User: The target is a cytochrome c domain-containing protein from Bacteria candidate phyla: MPILAGMPAWYLKKAIDDYAAGRRPSPEMEPFSKMVKTLGADEVAGYFAAQPREASQSKVDRTAIANGRTASATCAACHGEDGRGNQAKGTPDLTGQPPGYLLNQMKLFKAEKRSPGDATLTSIKVFMKSIDDKTLADLAAYYSSLGR

The starting design is a 94-residue minibinder: GVRLHDPKTNVDVTADPERLSDDTLRFTIKYRYKGKDVTVILDVPASKVEDPRAFMKELIYFVFFLIEKKPKEAEKLAANPSKYAGMFYFLLYQ

Predicted starting complex, target first:
């Protein structure tokens, strides 16, 4: 699961809306979509975005971080050199997130079970398919290590 | 466990973890709402919780959110915690 505190409100809202629209299918989340609508997606997103940022305390291997940094060069074009993302490009802040969460999300994109939803980001699916699982794990370790 | 204070509502909330099995973590959330002690219990898959301390902070932030912004839902939760504890599970699946 991700750390929501301090995540940008626009991305939290988008994540909630993607579940509601079926762009991010989740059988576990389906029973809760009505309740989230009752709470108000904008209000929930705004509230958690305003909380102090929390970084994952999961341990990450130093070698995986170094390999992930090298592999991150092409990711930085969209997520920035600092991994903080860019709303104009539709890319979230990846820094300090749990490495298992980051890896699972990249695997979902690679398997086409999660879509970015933006036509300018469609080429990312082809790119993600070219990356083996070990490199995805190294990327997850790298981005998780940032912002700690 | 974790204890946080909301200065806006002057509410203190604690969240405490307990491992029930290899597969299940229990989180117990306690606070006082309009003079009533409220206890919310969440049993969650251990595999979903990489960062229990961060997750406990988010459980507490959700209580703060309900009390500050969603008083009808805060009252429902306080009156029947076991019935309305489901509100917290969306935090797990983002």
């Amino acid at each position: 699961m991700p750390i929501l505190a301090g995540m940008p409100a626009w991305y939290l809202k988008k994540a909630i809306d993607d579940y509601a629209a079926g762009r991010r299918p989740s059988p576990e989340m389906e029973p809760f979509s009505k309740m989230v609508k009752t709470l108000g997606a904008d209000e929930v997103a705004g509230y958690f975005a305003a909380q102090p940022r929390e970084a994952s305390q999961s341990k990450v291997d130093r070698t995986a971080i170094a390999n992930g940094r090298t592999a991150s060069a092409t990711c930085a074009a969209c997520h920035g050199e600092d991994g903080r993302g860019n709303q104009a490009k539709g890319t979230p802040d990846l820094t300090g997130q749990p490495p298992g969460y980051l890896l699972n999300q990249m695997k979902l994109f690679k398997a086409e079970k999660r879509s970015p939803g933006d036509a300018t980001l469609t080429s990312i699916k082809v790119f993600m398919k070219s990356i083996d699982d070990k490199t995805l794990a190294d990327l997850a370790a790298y981005y998780s290590s940032l912002g700690r | 466990g974790v204890r946080l204070h909301d200065p806006k509502t002057n509410v203190d909330v604690t969240a405490d973890p307990e491992r029930l099995s290899d597969d299940t973590l229990r989180f117990t959330i306690k606070y006082r709402y309009k003079g009533k002690d409220v206890t919310v219990i969440l049993d969650v898959p251990a595999s979903k919780v990489e960062d229990p301390r961060a997750f406990m902070k988010e459980l507490i932030y959700f209580v703060f959110f309900l009390i500050e912004k969603k008083p009808k839902e805060a009252e429902k939760l306080a009156a029947n915690p076991s019935k309305y504890a489901g509100m917290f599970y969306f935090l797990l699946y983002q």

How does it sit?

Expert: All structures and outcomes here are computed predictions, not assay measurements. The binder's first helix lies against target residues 1–5 and 43–54, the loop before it reaches target S56–S58 and P98–Y101, and its third helix meets target M29, F32 and V36. Each step alters the template, meaning the best design so far.

User: Binder Y93, in the third helix, rests against target E28 and M29, and its backbone hydrogen-bonds to target Y19. What does Y93→K do?

Expert: It underperforms in silico. Lysine forms a salt bridge with E28 but loses M29 and Y19, so the charge pair probably cannot replace the ring's packing.

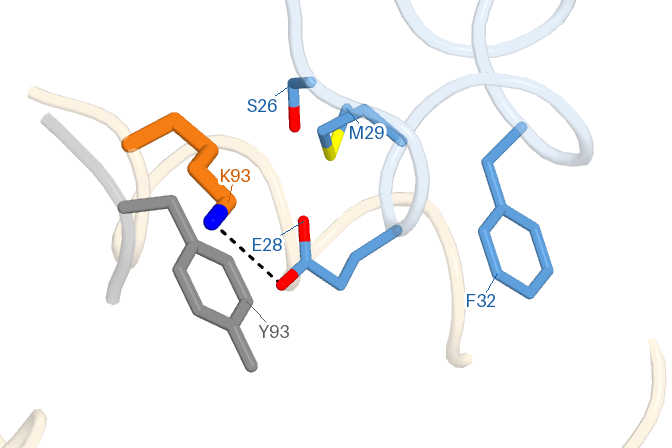
Y93→K near target E28, M29 and F32, with the old side chain gray, the new one orange and target residues blue. Each close-up shows one of several predicted models, with close polar atoms joined by dashes; a bond that most other predictions lack is treated as absent in the text.

User: Next come D6→G and E58→Q together. Binder D6, on a strand, grazes target Y47. First-helix E58 contacts target I3, L4 and F48 and bonds to the L4 and A5 backbone.

Expert: The pair is expected to be a stronger binder and becomes the template. G6 makes no lasting contact, while Q58 keeps glutamate's contacts and adds a bond to the target P2 backbone. An amide both donates and accepts hydrogen bonds, which may suit exposed backbone, though neither change is tested alone.

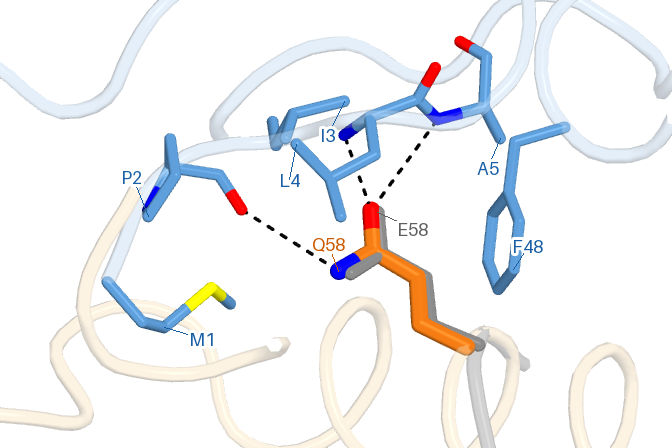
E58→Q beside target M1–A5 and F48.

User: What about I41→T, at a binder strand position with no regular target contact?

Expert: It performs about the same in silico. Threonine also stays clear of the target, and the template stands.

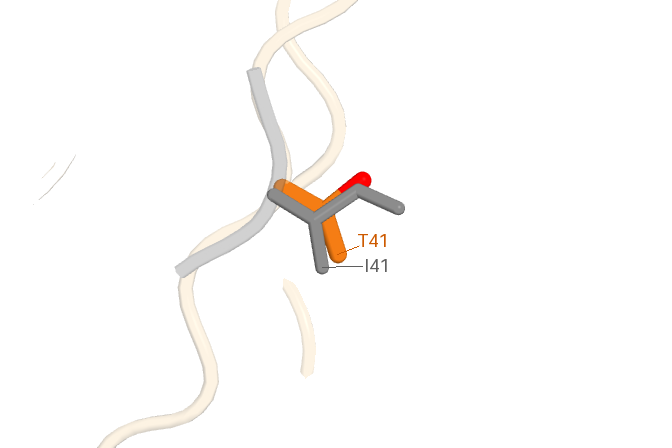
I41→T, with no target residue close enough to draw.

User: Third-helix Y89 leans on target F32. And with Y89→I?

Expert: Predicted binding is essentially unchanged, so Y89 stays. Isoleucine still meets F32, suggesting that this contact needs no ring.

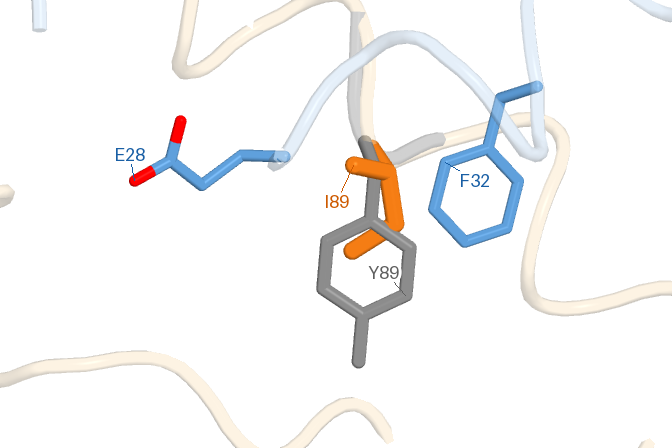
Y89→I near target E28 and F32.

User: Now take Q58→K with M87→V. Binder Q58 bonds to the target's N-terminal backbone, and third-helix M87 touches target M35.

Expert: This is expected to be a much weaker binder. V87 still touches M35, but K58 loses target I3 and the bonds to L4 and A5. Lysine's side chain cannot accept hydrogen bonds, a plausible cause, although valine may contribute.

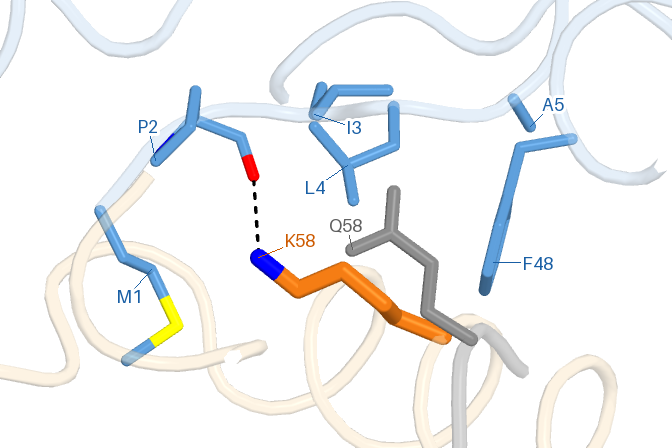
Q58→K beside target M1–A5 and F48.

User: How do E50→M and L91→D fare? Binder loop residue E50 lies on target P98 and G100 and bonds to the G100 and Y101 backbone. Third-helix L91 contacts target F48.

Expert: Together they underperform badly in silico. M50 keeps the packing without the bonds, and D91 leaves F48, only skimming other residues. Either lost bonds or a charge in nonpolar surroundings could be responsible.

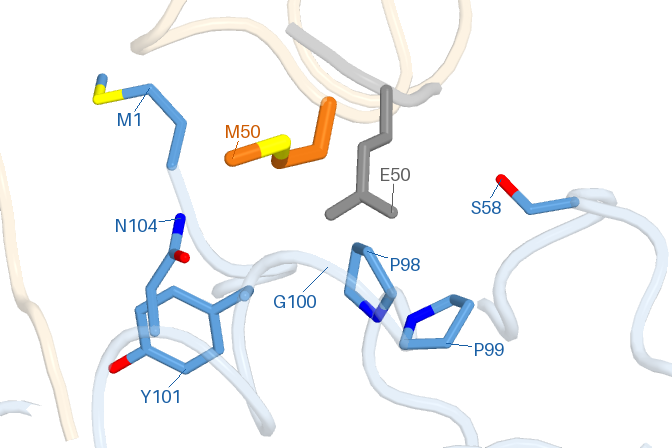
E50→M near target S58 and P98–Y101.

User: First-helix F65 sits against target E43, V44 and Y47. What follows from F65→N?

Expert: A far weaker binder is expected. Asparagine reaches only Y47, and binder E68 loses its hold on that tyrosine. A small polar side chain probably cannot cover this helix face.

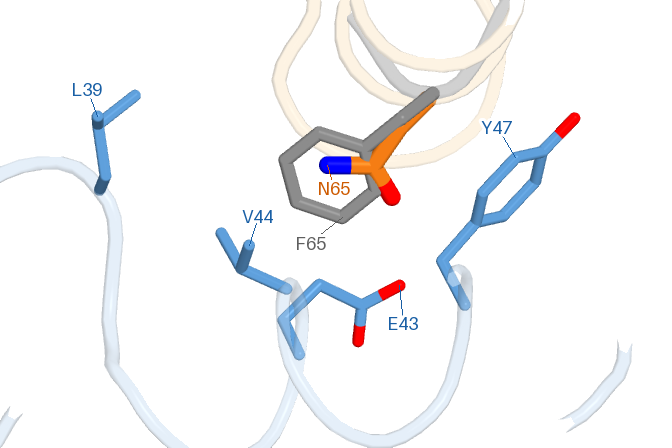
F65→N against target L39, E43, V44 and Y47.

User: On the same helix, K57 makes a salt bridge with target E54. Does K57→N matter?

Expert: The design holds level in silico and is not adopted. Asparagine hydrogen-bonds to E54 instead, so the charge seems dispensable.

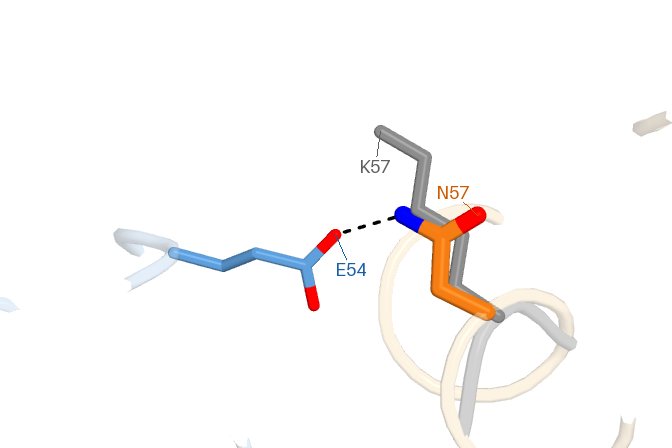
K57→N beside target E54.

User: What about E50→Q alone, where the binder's glutamate bonds to target G100 and Y101?

Expert: It underperforms by a wide margin in silico. Glutamine still touches both but bonds to the target M1 backbone instead, and binder D51 loses contacts with target S56 and S58. G100 and Y101 lie at the start of a helix, where free backbone NH groups likely favor a negative charge.

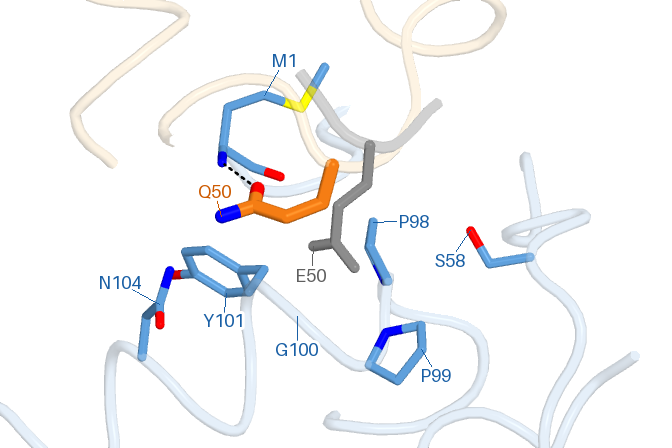
E50→Q near target M1 and P98–Y101.

User: Binder loop residue K48 pairs backbone to backbone with target M1. And K48→M?

Expert: No real shift is predicted, and the template stays. Methionine keeps the bond, as suits a contact made by the main chain.

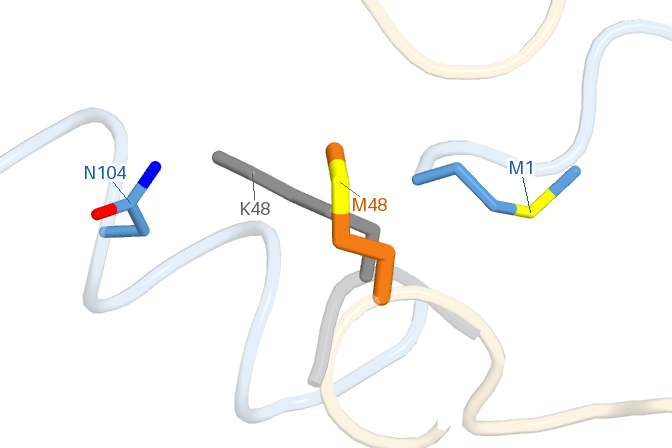
K48→M near target M1 and N104.

User: In the template, second-helix E73 only brushes target L39. What does E73→L bring?

Expert: It comes out roughly even in silico. Leucine settles against target T38, apparently adding too little to displace the template.

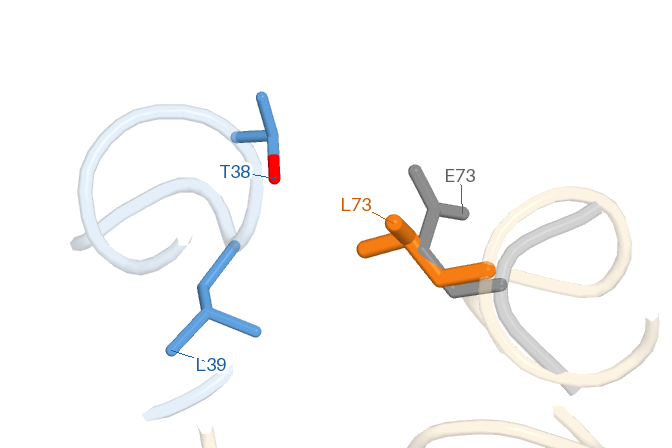
E73→L beside target T38 and L39.

User: Consider Q58→D with L59→Q, both in the first helix. Q58 bonds to target P2, L4 and A5, while L59 has no stable target contact.

Expert: The result is expected to be a much weaker binder. It adopts a different pose, with D58 off the target and Q59 against target F32. Aspartate may be too short for the backbone bonds, or losing leucine may disturb the binder's own packing.

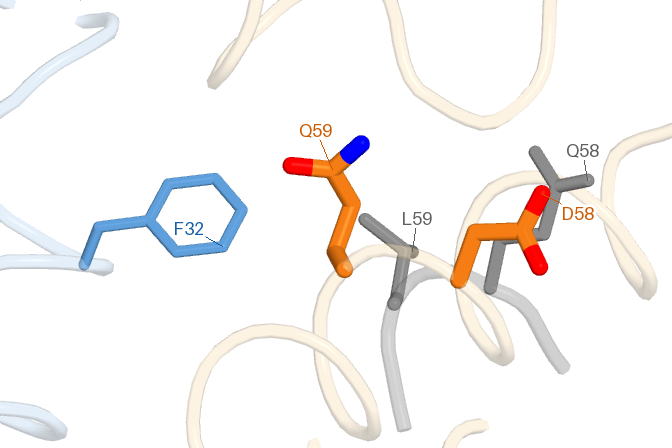
Q58→D and L59→Q near target F32, with the old binder laid onto the new pose.

User: First-helix E68 touches and hydrogen-bonds to target Y47. What if it is shortened, E68→D?

Expert: The prediction hardly moves, so E68 remains. Aspartate scarcely reaches Y47, suggesting that this bond matters little and that F65→N suffers mainly from losing its ring.

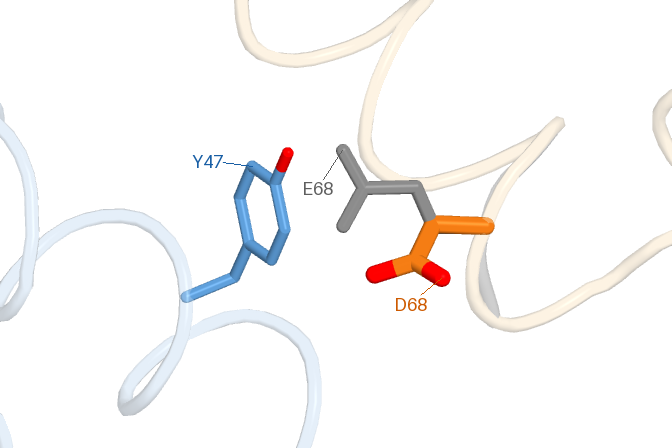
E68→D beside target Y47.

User: Next are F90→I and Y93→F in the third helix. F90 contacts target M29, V36 and V44; Y93 meets target E28, M29 and Y19.

Expert: They match the template in silico without replacing it. I90 touches target I16, V36, L39 and V44, and F93 lies among target P2, L4, A15, I16, Y19 and M29. Binder Q94 loses its contacts with P2 and L4, so gains and losses may cancel.

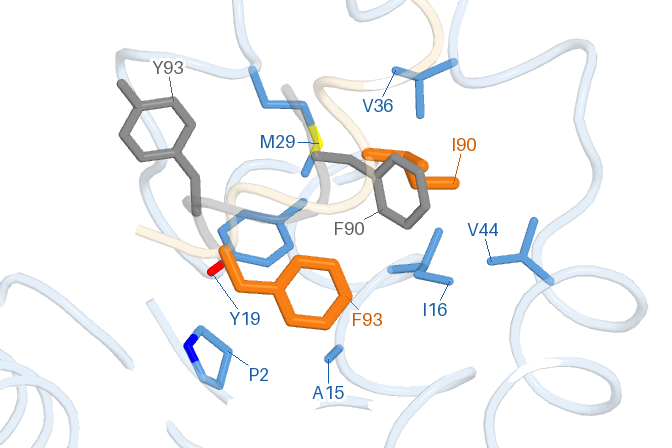
F90→I and Y93→F among target A15, I16, Y19, M29, V36 and V44.

User: And E50→S, replacing the binder glutamate bonded to target G100 and Y101?

Expert: Serine is expected to make a far weaker binder. It touches only G100, and binder D51 again loses contacts. Every replacement at position 50 forfeits the bonds to G100 and Y101, which points to the carboxylate.

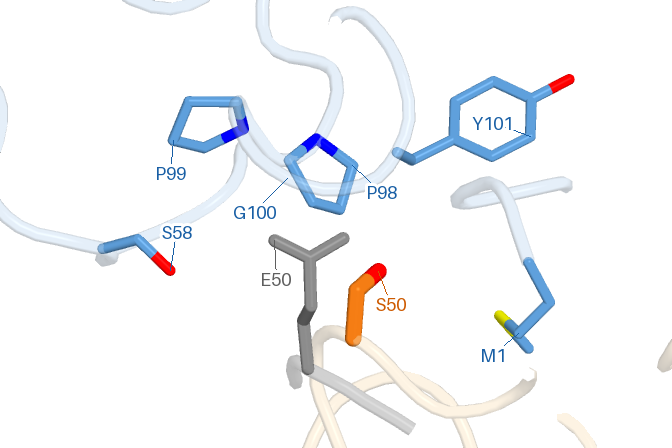
E50→S near target S58 and P98–Y101.

User: In that loop, V49 grazes target M1, and D51 bonds to target S56, Q57 and S58. How do V49→W and D51→W do?

Expert: This variant underperforms in silico. W49 finds no lasting contact and W51 merely brushes M1. Losing aspartate's bonds is a likely cost, though the changes are not separated.

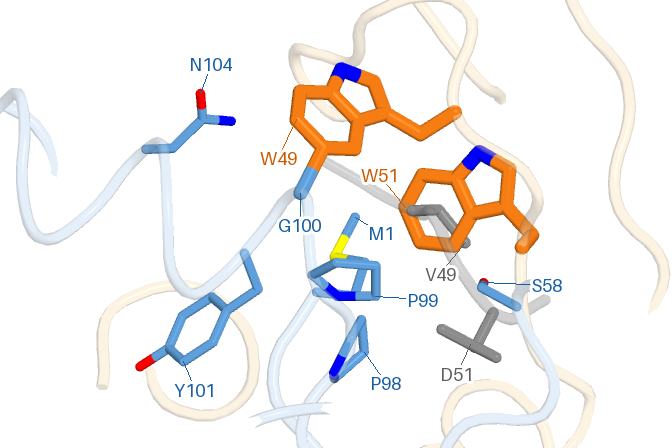
V49→W and D51→W near target M1, S58 and P98–Y101.

User: The binder's C-terminal Q94 touches target P2, L4 and L12, and its backbone bonds to target R24 and Y101. What about Q94→F?

Expert: It outperforms the template in silico and takes its place. Phenylalanine keeps P2, L4 and L12 and adds target A15, I16, Y19 and M29. Filling this largely nonpolar pocket seems to outweigh the backbone bonds that disappear.

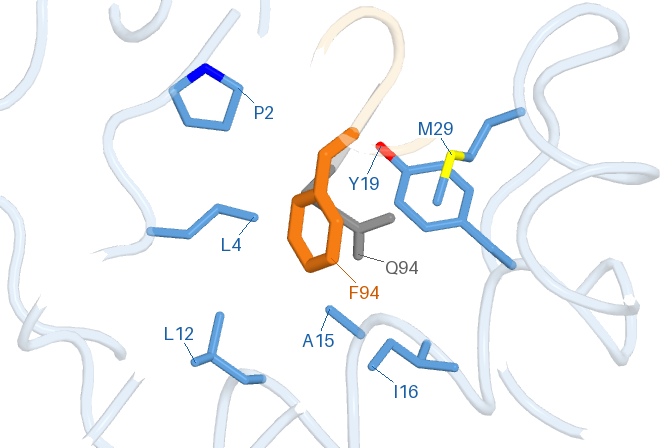
Q94→F among target P2, L4, L12, A15, I16, Y19 and M29.

User: Which design comes out best overall?

Expert: The one carrying D6→G, E58→Q and Q94→F, which has a confidently modelled interface and is expected to be a much stronger binder than the start: GVRLHGPKTNVDVTADPERLSDDTLRFTIKYRYKGKDVTVILDVPASKVEDPRAFMKQLIYFVFFLIEKKPKEAEKLAANPSKYAGMFYFLLYF

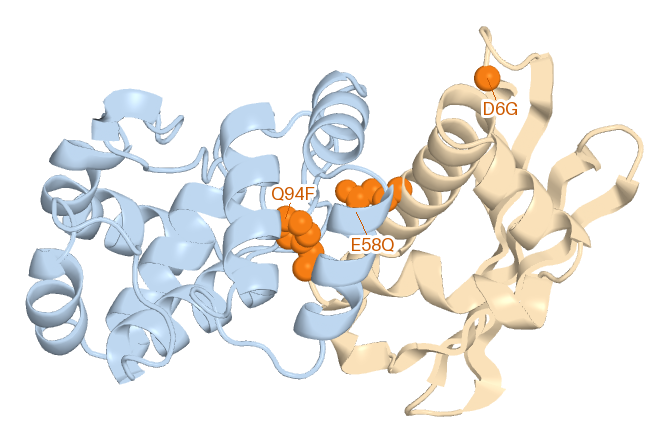
The final complex, with the target pale blue, the binder pale orange and side chains that differ from the start as orange spheres.

User: So what does this target want from a binder?

Expert: The predictions favor nonpolar packing together with well-placed backbone bonds. On the binder, that means aromatic rings at 65, against target V44 and Y47, and at 94, in the pocket around target I16, Y19 and M29. Glutamate at 50 suits the helix start at target G100 and Y101. Paired changes, with less certainty, support glutamine at 58 for the target's N-terminal backbone, aspartate at 51 for target S56–S58, and leucine at 91 for target F48.

Binder positions 41, 48, 57, 68, 73 and 89 tolerate the substitutions tried. The predictions argue against neutral residues at 50, a small polar one at 65 and lysine at 93, and more tentatively against lysine or aspartate at 58, aspartate at 91 and tryptophans at 49 and 51.